Side-chain swaps in a minibinder against a Coemansia LigT-like protein

The binding site on the LigT-like protein from Coemansia poses a mixed chemical problem. Aromatic and aliphatic side chains lie among hydroxyls, charges and exposed loop backbone, so a binder must cover nonpolar surface while giving polar groups partners in place of water. All structures and effects on binding described here are computed predictions, not measurements.

Target sequence: MSSKYSLWLCPPTTSTTHSVLDAAIAKLSLSLGTPRFAPHVTLFSPIMASSDAEALEQTSAFVGQLRQQNKDGAMGISVDIGDLATGSTFYQCVFLECPGSPELFKANSIARQHWRIESQPQFRPHISLVYNNCPTDKLAKMKAQVRAALPADMPMLSFVATDIYVVKTAGPLSQWSCAGTVSISSKEDN

Starting binder, 66 residues: MSYEDARDVLEEKEPYMNDEQRRIFREEDRELQEYLRENPLSREERREAEREVLRVFYEIIQDLIP

The predicted pose of the binder on its target:
Amino acid sequence: MSSKYSLWLCPPTTSTTHSVLDAAIAKLSLSLGTPRFAPHVTLFSPIMASSDAEALEQTSAFVGQLRQQNKDGAMGISVDIGDLATGSTFYQCVFLECPGSPELFKANSIARQHWRIESQPQFRPHISLVYNNCPTDKLAKMKAQVRAALPADMPMLSFVATDIYVVKTAGPLSQWSCAGTVSISSKEDN
Amino acid sequence: MSYEDARDVLEEKEPYMNDEQRRIFREEDRELQEYLRENPLSREERREAEREVLRVFYEIIQDLIP
């Protein structure tokens, strides 16, 4: 009866960061034959909820905790974009590292407390550019292909997330949907 | 999150694991299930037995987050 949700931090859709990253993901998807997806950082996953409304309610409660443990959430969460990296799993194949502000790592820590995670694996925020099962000995070449697909002048694509996207990430990627958003600075999250 | 919830997440995401993660997931789950079948446990004893496996499952889940 429960489904799986993720909390995403997304560059604003009107921003240069969104346009650059979305275009790069689309280009790579076409040239590699891999899935296309929206640019994002996953703040926390999975959230188990029986409905979109319950997932949003749980997220609103989390944002309330976030605001209580920070001065106030009016500014949002800064996401700094670092270097390209590679990984060995489908959803974490070639990605931009996000060496984040203290606020980003604190927000993840608060999420883990809110959802009562006993284990605390290291948080490694990132923005995926390619979803693929790439053999380990081919990752350096794929990373070079991703670099070539990025604009030469993308040194400062960092952004501030002001909303948390609650995404139903159950089943195959084609079935994922946004349940809604929760504003980080909204008074409605009291 | 319960052991059962984490196991359900990993079953859904098994195609997206690397080979080592898949091996660890299958081995840890099989060993715990056999232990639980062979040992009638109180609720607290069951939760204690599940705790180490749940820690391992969370580590795998973090590499599978889209």

In the starting model, the binder's first helix places V9 and E12 against target K4, and Y16 against target F90 and Y91. Its third helix passes target I117, S119 and P121, and its tail reaches target T42 and W176. All swaps are in the binder, and the starting design is the initial running best.

Trial 1 makes Y58->T and D63->E, which would probably leave binding about the same. The small threonine gives up tyrosine's packing against target I117 and only grazes target S119. E63 keeps the backbone hydrogen bonds to target T89 and Q92. The ring at 58 seems dispensable, but neither swap is kept.

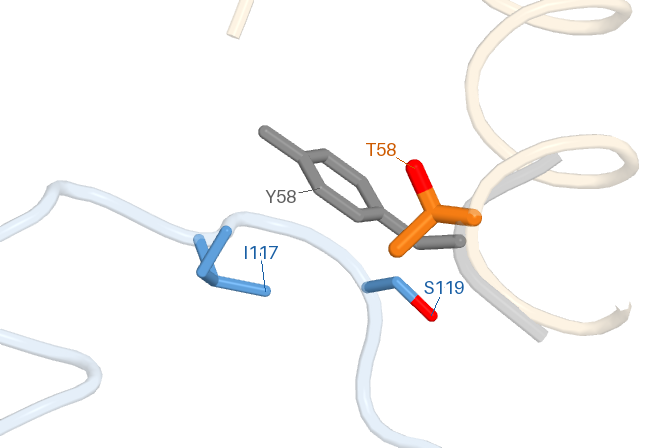
Y58->T beside target I117 and S119, with the old side chain gray, the new one orange and target residues blue. Dashes in these pictures mark polar contacts in a single prediction; the discussion ignores those that don't recur across predictions.

In trial 2, adding V9->L and R55->E should weaken binding. The larger leucine still meets target K4 but trades target M48 for P46, while E55 stays against target S119. Binder E12 stops packing against target K4, and D63 loses its bond to target Q92. Either swap could be responsible, and both are dropped.

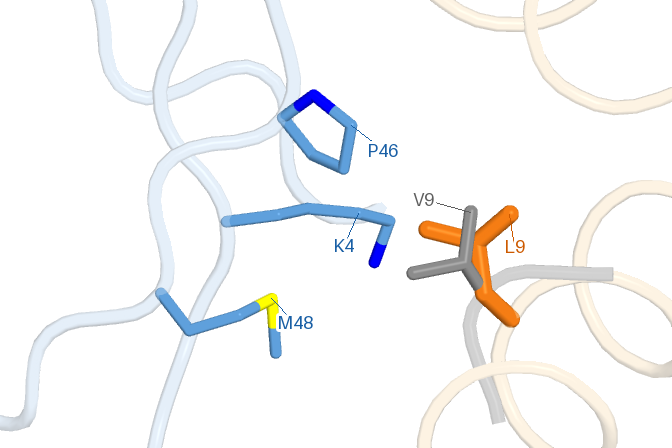
V9->L with target K4, P46 and M48.

Trial 3 pairs Y16->F with R55->L, and the prediction, in a word, is worse. F16 still lies against target F90 and Y91, but its main-chain hydrogen bond with F90 is gone. Position 55 shifts from target S119 to E118. The lost bond does not involve the tyrosine hydroxyl, so a change in seating may be the cause.

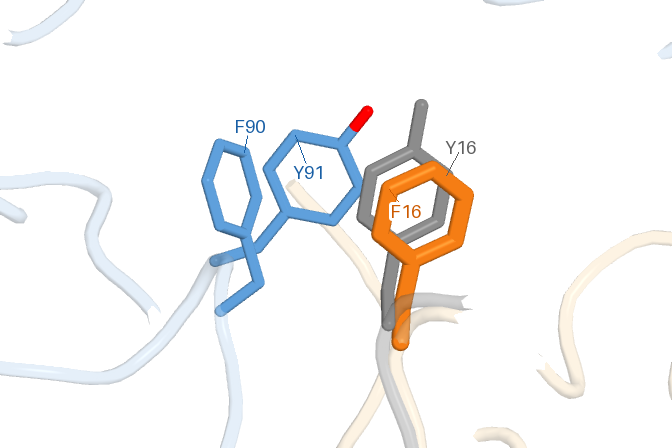
Y16->F with target F90 and Y91.

In trial 4, L54->M and Y58->L boost predicted affinity. Position 54 has no consistent contact before or after. Where tyrosine rested on target I117 and S119, L58 merely brushes target I117 and P121. Binder R55 leaves target S119, but Q62 gains a hydrogen bond to the backbone of target Q122 and contact with target R124. Less bulk may let the third helix settle better, although neither swap is tested alone. Both enter the running best.

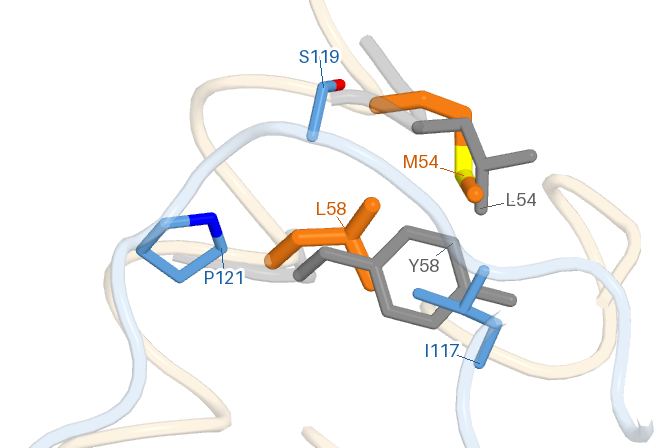
Y58->L and L54->M with target I117, S119 and P121.

If trial 5's N18->Q and L58->F were adopted, binding would probably be severely compromised. Q18 preserves the hydrogen bond to target S88, and F58 sits more fully against target I117 and P121. However, binder Y16 and Q62 lose their bonds to the backbone of target F90 and Q122, respectively. The extra packing may come at the expense of polar alignment.

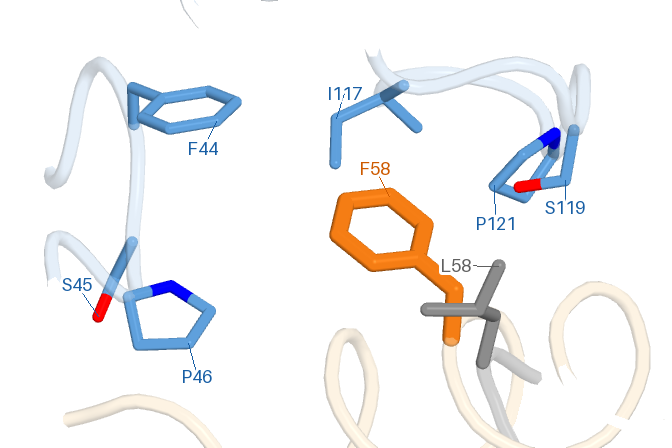
L58->F with nearby target residues, including P46, I117 and P121.

Adding Y16->F and Q62->N in trial 6 should make little difference to binding. This time F16 retains both the aromatic contacts and the main-chain bond with target F90, suggesting that the hydroxyl is not essential. The shorter N62 keeps its bonds to target Q92 and Q122 but no longer reaches target R124. The running best stands.

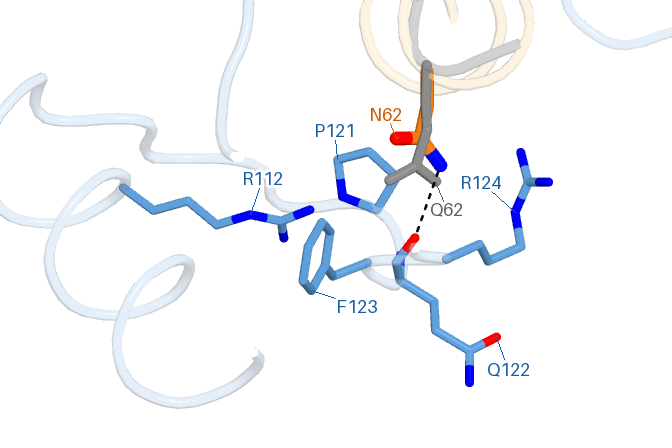
Q62->N with target R112, P121, Q122, F123 and R124.

Trial 7 combines M1->T and Y16->E, and the predicted result is much worse. The variant cannot be placed reliably, so its contacts are unknown. In the running best, M1 touches target P46 and Y16 covers target F90 and Y91. A carboxylate is plausibly a poor partner for those rings, though losing methionine may also matter.

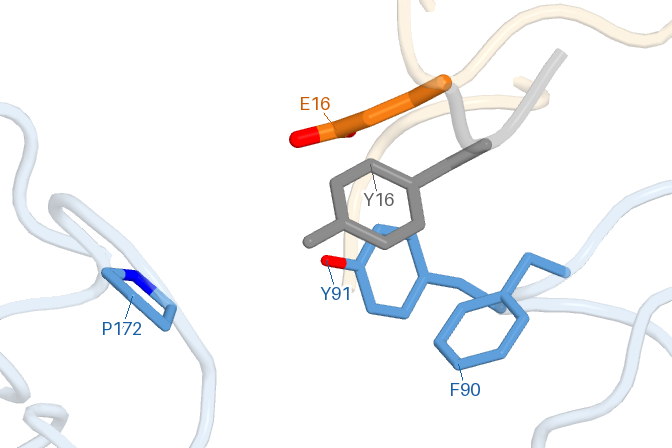
Y16->E with target F90, Y91 and P172.

The Q62->D and P66->R swaps of trial 8 sharply reduce predicted affinity, and no dependable binding geometry emerges. Proline had fitted against target Y91, T169 and W176, a setting that may not accept a long, charged arginine. Aspartate removes the amide that bonded to the backbone of target Q122. The two effects cannot be separated.

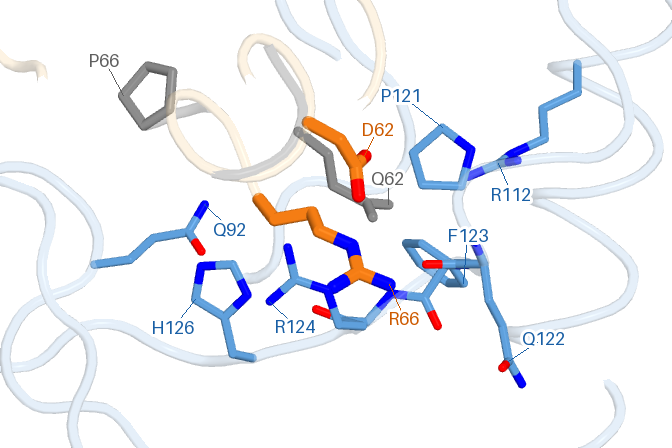
P66->R and Q62->D laid onto the earlier design's pose, with target residues including Q92, Q122, R124 and H126.

With E59->A and D63->E in trial 9, binding would probably be about unchanged. Alanine retains only a glancing contact with target P121. E63 keeps its backbone bonds to target T89 and Q92 but lacks aspartate's salt bridge with target R124, while binder D5 gains contact with target M48. The bridge thus appears expendable here. Neither swap is carried forward.

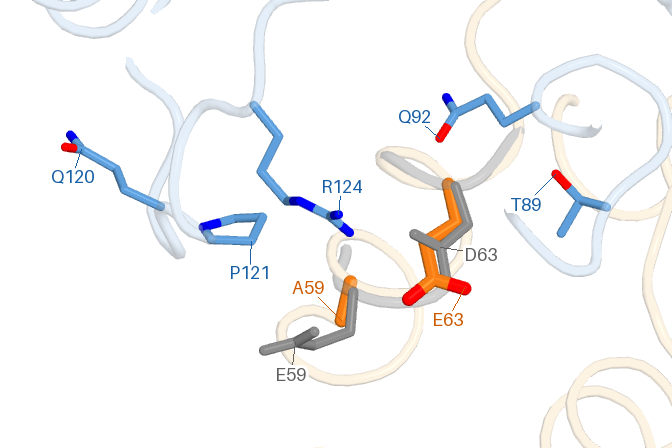
D63->E and E59->A with target T89, Q92, Q120, P121 and R124.

In trial 10, adding I24->L and V56->F should make binding weaker. Neither position touches the target consistently, before or after, so the contacts do not explain the result.

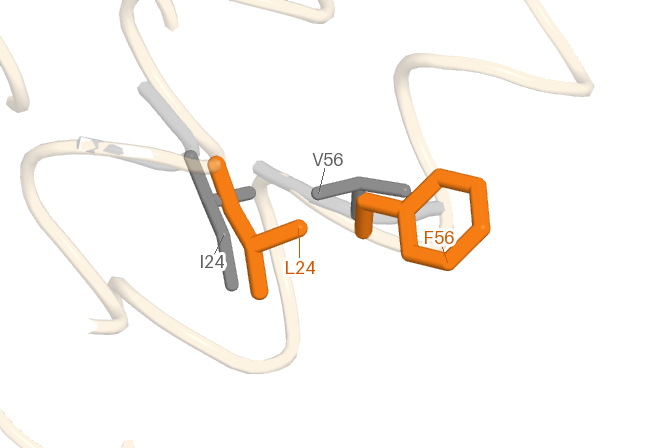
I24->L and V56->F, with no target residue near enough to draw.

Trial 11 makes E12->I and D63->L, and the computed verdict is far worse. The binder's placement becomes uncertain. E12 had paired with target K4 and bonded to the backbone of target G171, while D63 had paired with target R124. Replacing both acids with hydrocarbons probably leaves these polar groups unsatisfied.

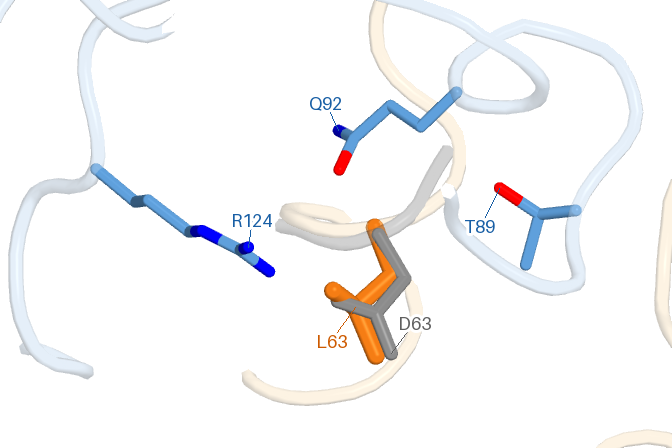
D63->L with target T89, Q92 and R124.

In trial 12, P15->D and I65->N lower modelled affinity. Position 15 only skims target N133 in either form. N65 touches target S45 and P46 but loses isoleucine's contact with target T42 and its backbone bond to target Q92. Binder E12 also loses its bond to target G171. The tail may need a nonpolar residue at 65, though removing proline could also alter the first helix.

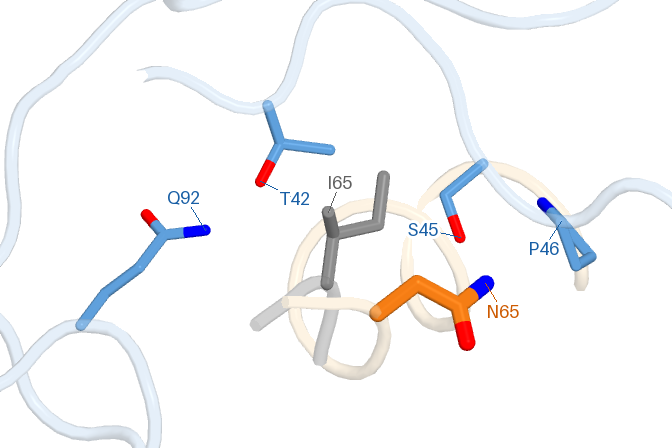
I65->N with target T42, S45, P46 and Q92.

If L58->Y and D63->K were made, as in trial 13, binding would probably suffer. K63 brings positive charge near target R124 and loses the backbone bond to target Q92. Y58 rests against target I117 and P121, and the bonds to the backbone of target F90 and Q122 disappear, just as in the F58 variant. Charge repulsion and ring bulk are both plausible causes.

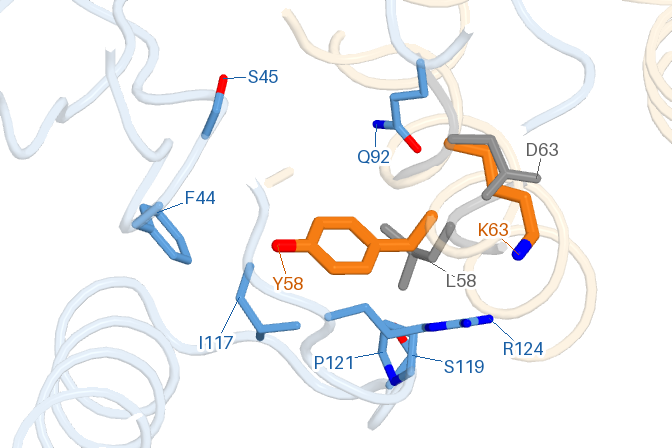
L58->Y and D63->K with target residues including Q92, I117, P121 and R124.

Adding M1->Q and L58->M in trial 14 should weaken binding greatly. Position 1 moves from target P46 to I117, and M58 spreads across target I117, S119 and P121. Meanwhile, binder D63 and I65 both lose their backbone bonds to target Q92. This suggests a displaced C-terminal segment, which either swap might produce.

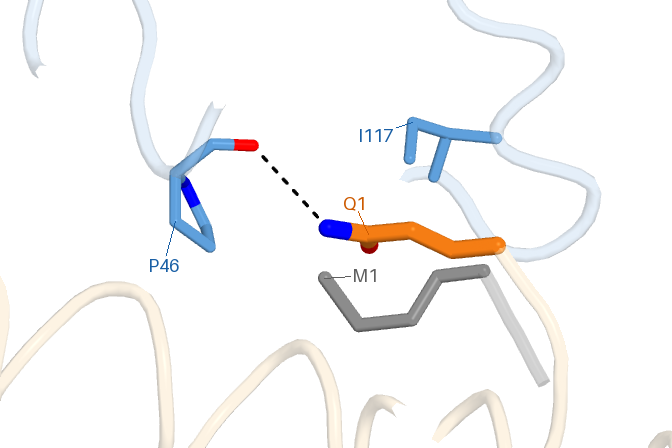
M1->Q with target P46 and I117.

In trial 15, E12->D and Q21->N raise predicted affinity. D12 loses the salt bridge with target K4 but still lies against it and bonds to the backbone of target G171. Position 21 remains at the fringe of target T89. Binder D5 and V9 gain contact with target M48, and V9 also with target P46, while binder L64 leaves target T89. The shorter side chains may let the first helix sit closer. Both swaps are kept.

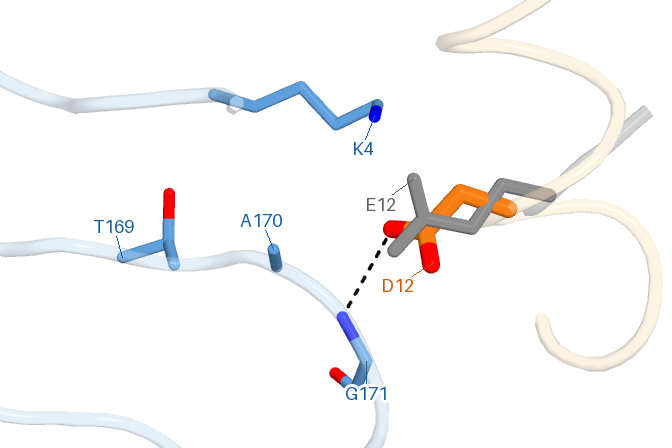
E12->D with target K4, T169, A170 and G171.

The overall best design carries E12->D, Q21->N, L54->M and Y58->L. Its interface is modelled with confidence, and it is predicted to bind far better than the start.

Final sequence: MSYEDARDVLEDKEPYMNDENRRIFREEDRELQEYLRENPLSREERREAEREVMRVFLEIIQDLIP

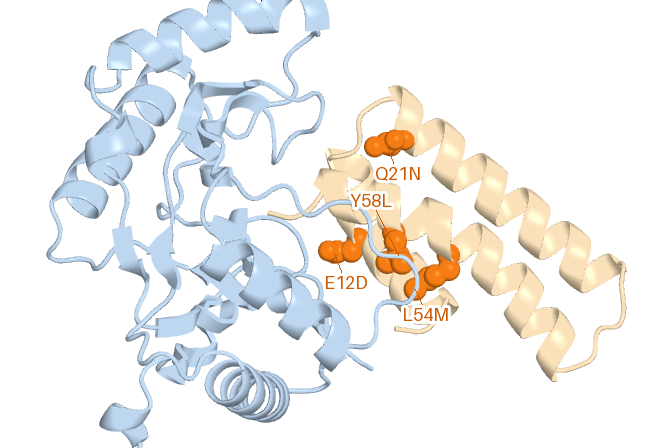
The final complex, with the target pale blue, the binder pale orange and side chains that differ from the start as orange spheres.

The predictions favor a binder that holds this target in two regions. Near the N terminus, nonpolar M1 and V9 cover target P46 and M48, a short acid at 12 meets target K4 and G171, and an aromatic ring at 16 lies against target F90 and Y91. Binder K13 and N18 add hydrogen bonds to target Y91 and S88, respectively. Near the C terminus, the favored pattern is leucine at 58, an amide at 62 for the backbone of target Q122, and either acid at 63 near target R124. Nonpolar I65 and P66 seat the tail, and backbone bonds to target T89 and Q92 secure this region.

Because every swap comes paired, the cautions are inferences. The models disfavor charge at 16 or 66, aspartate at 62, lysine at 63, asparagine at 65, and hydrocarbons replacing both acids at 12 and 63. They also disfavor extra packing at 58 when it comes with the loss of backbone hydrogen bonds elsewhere.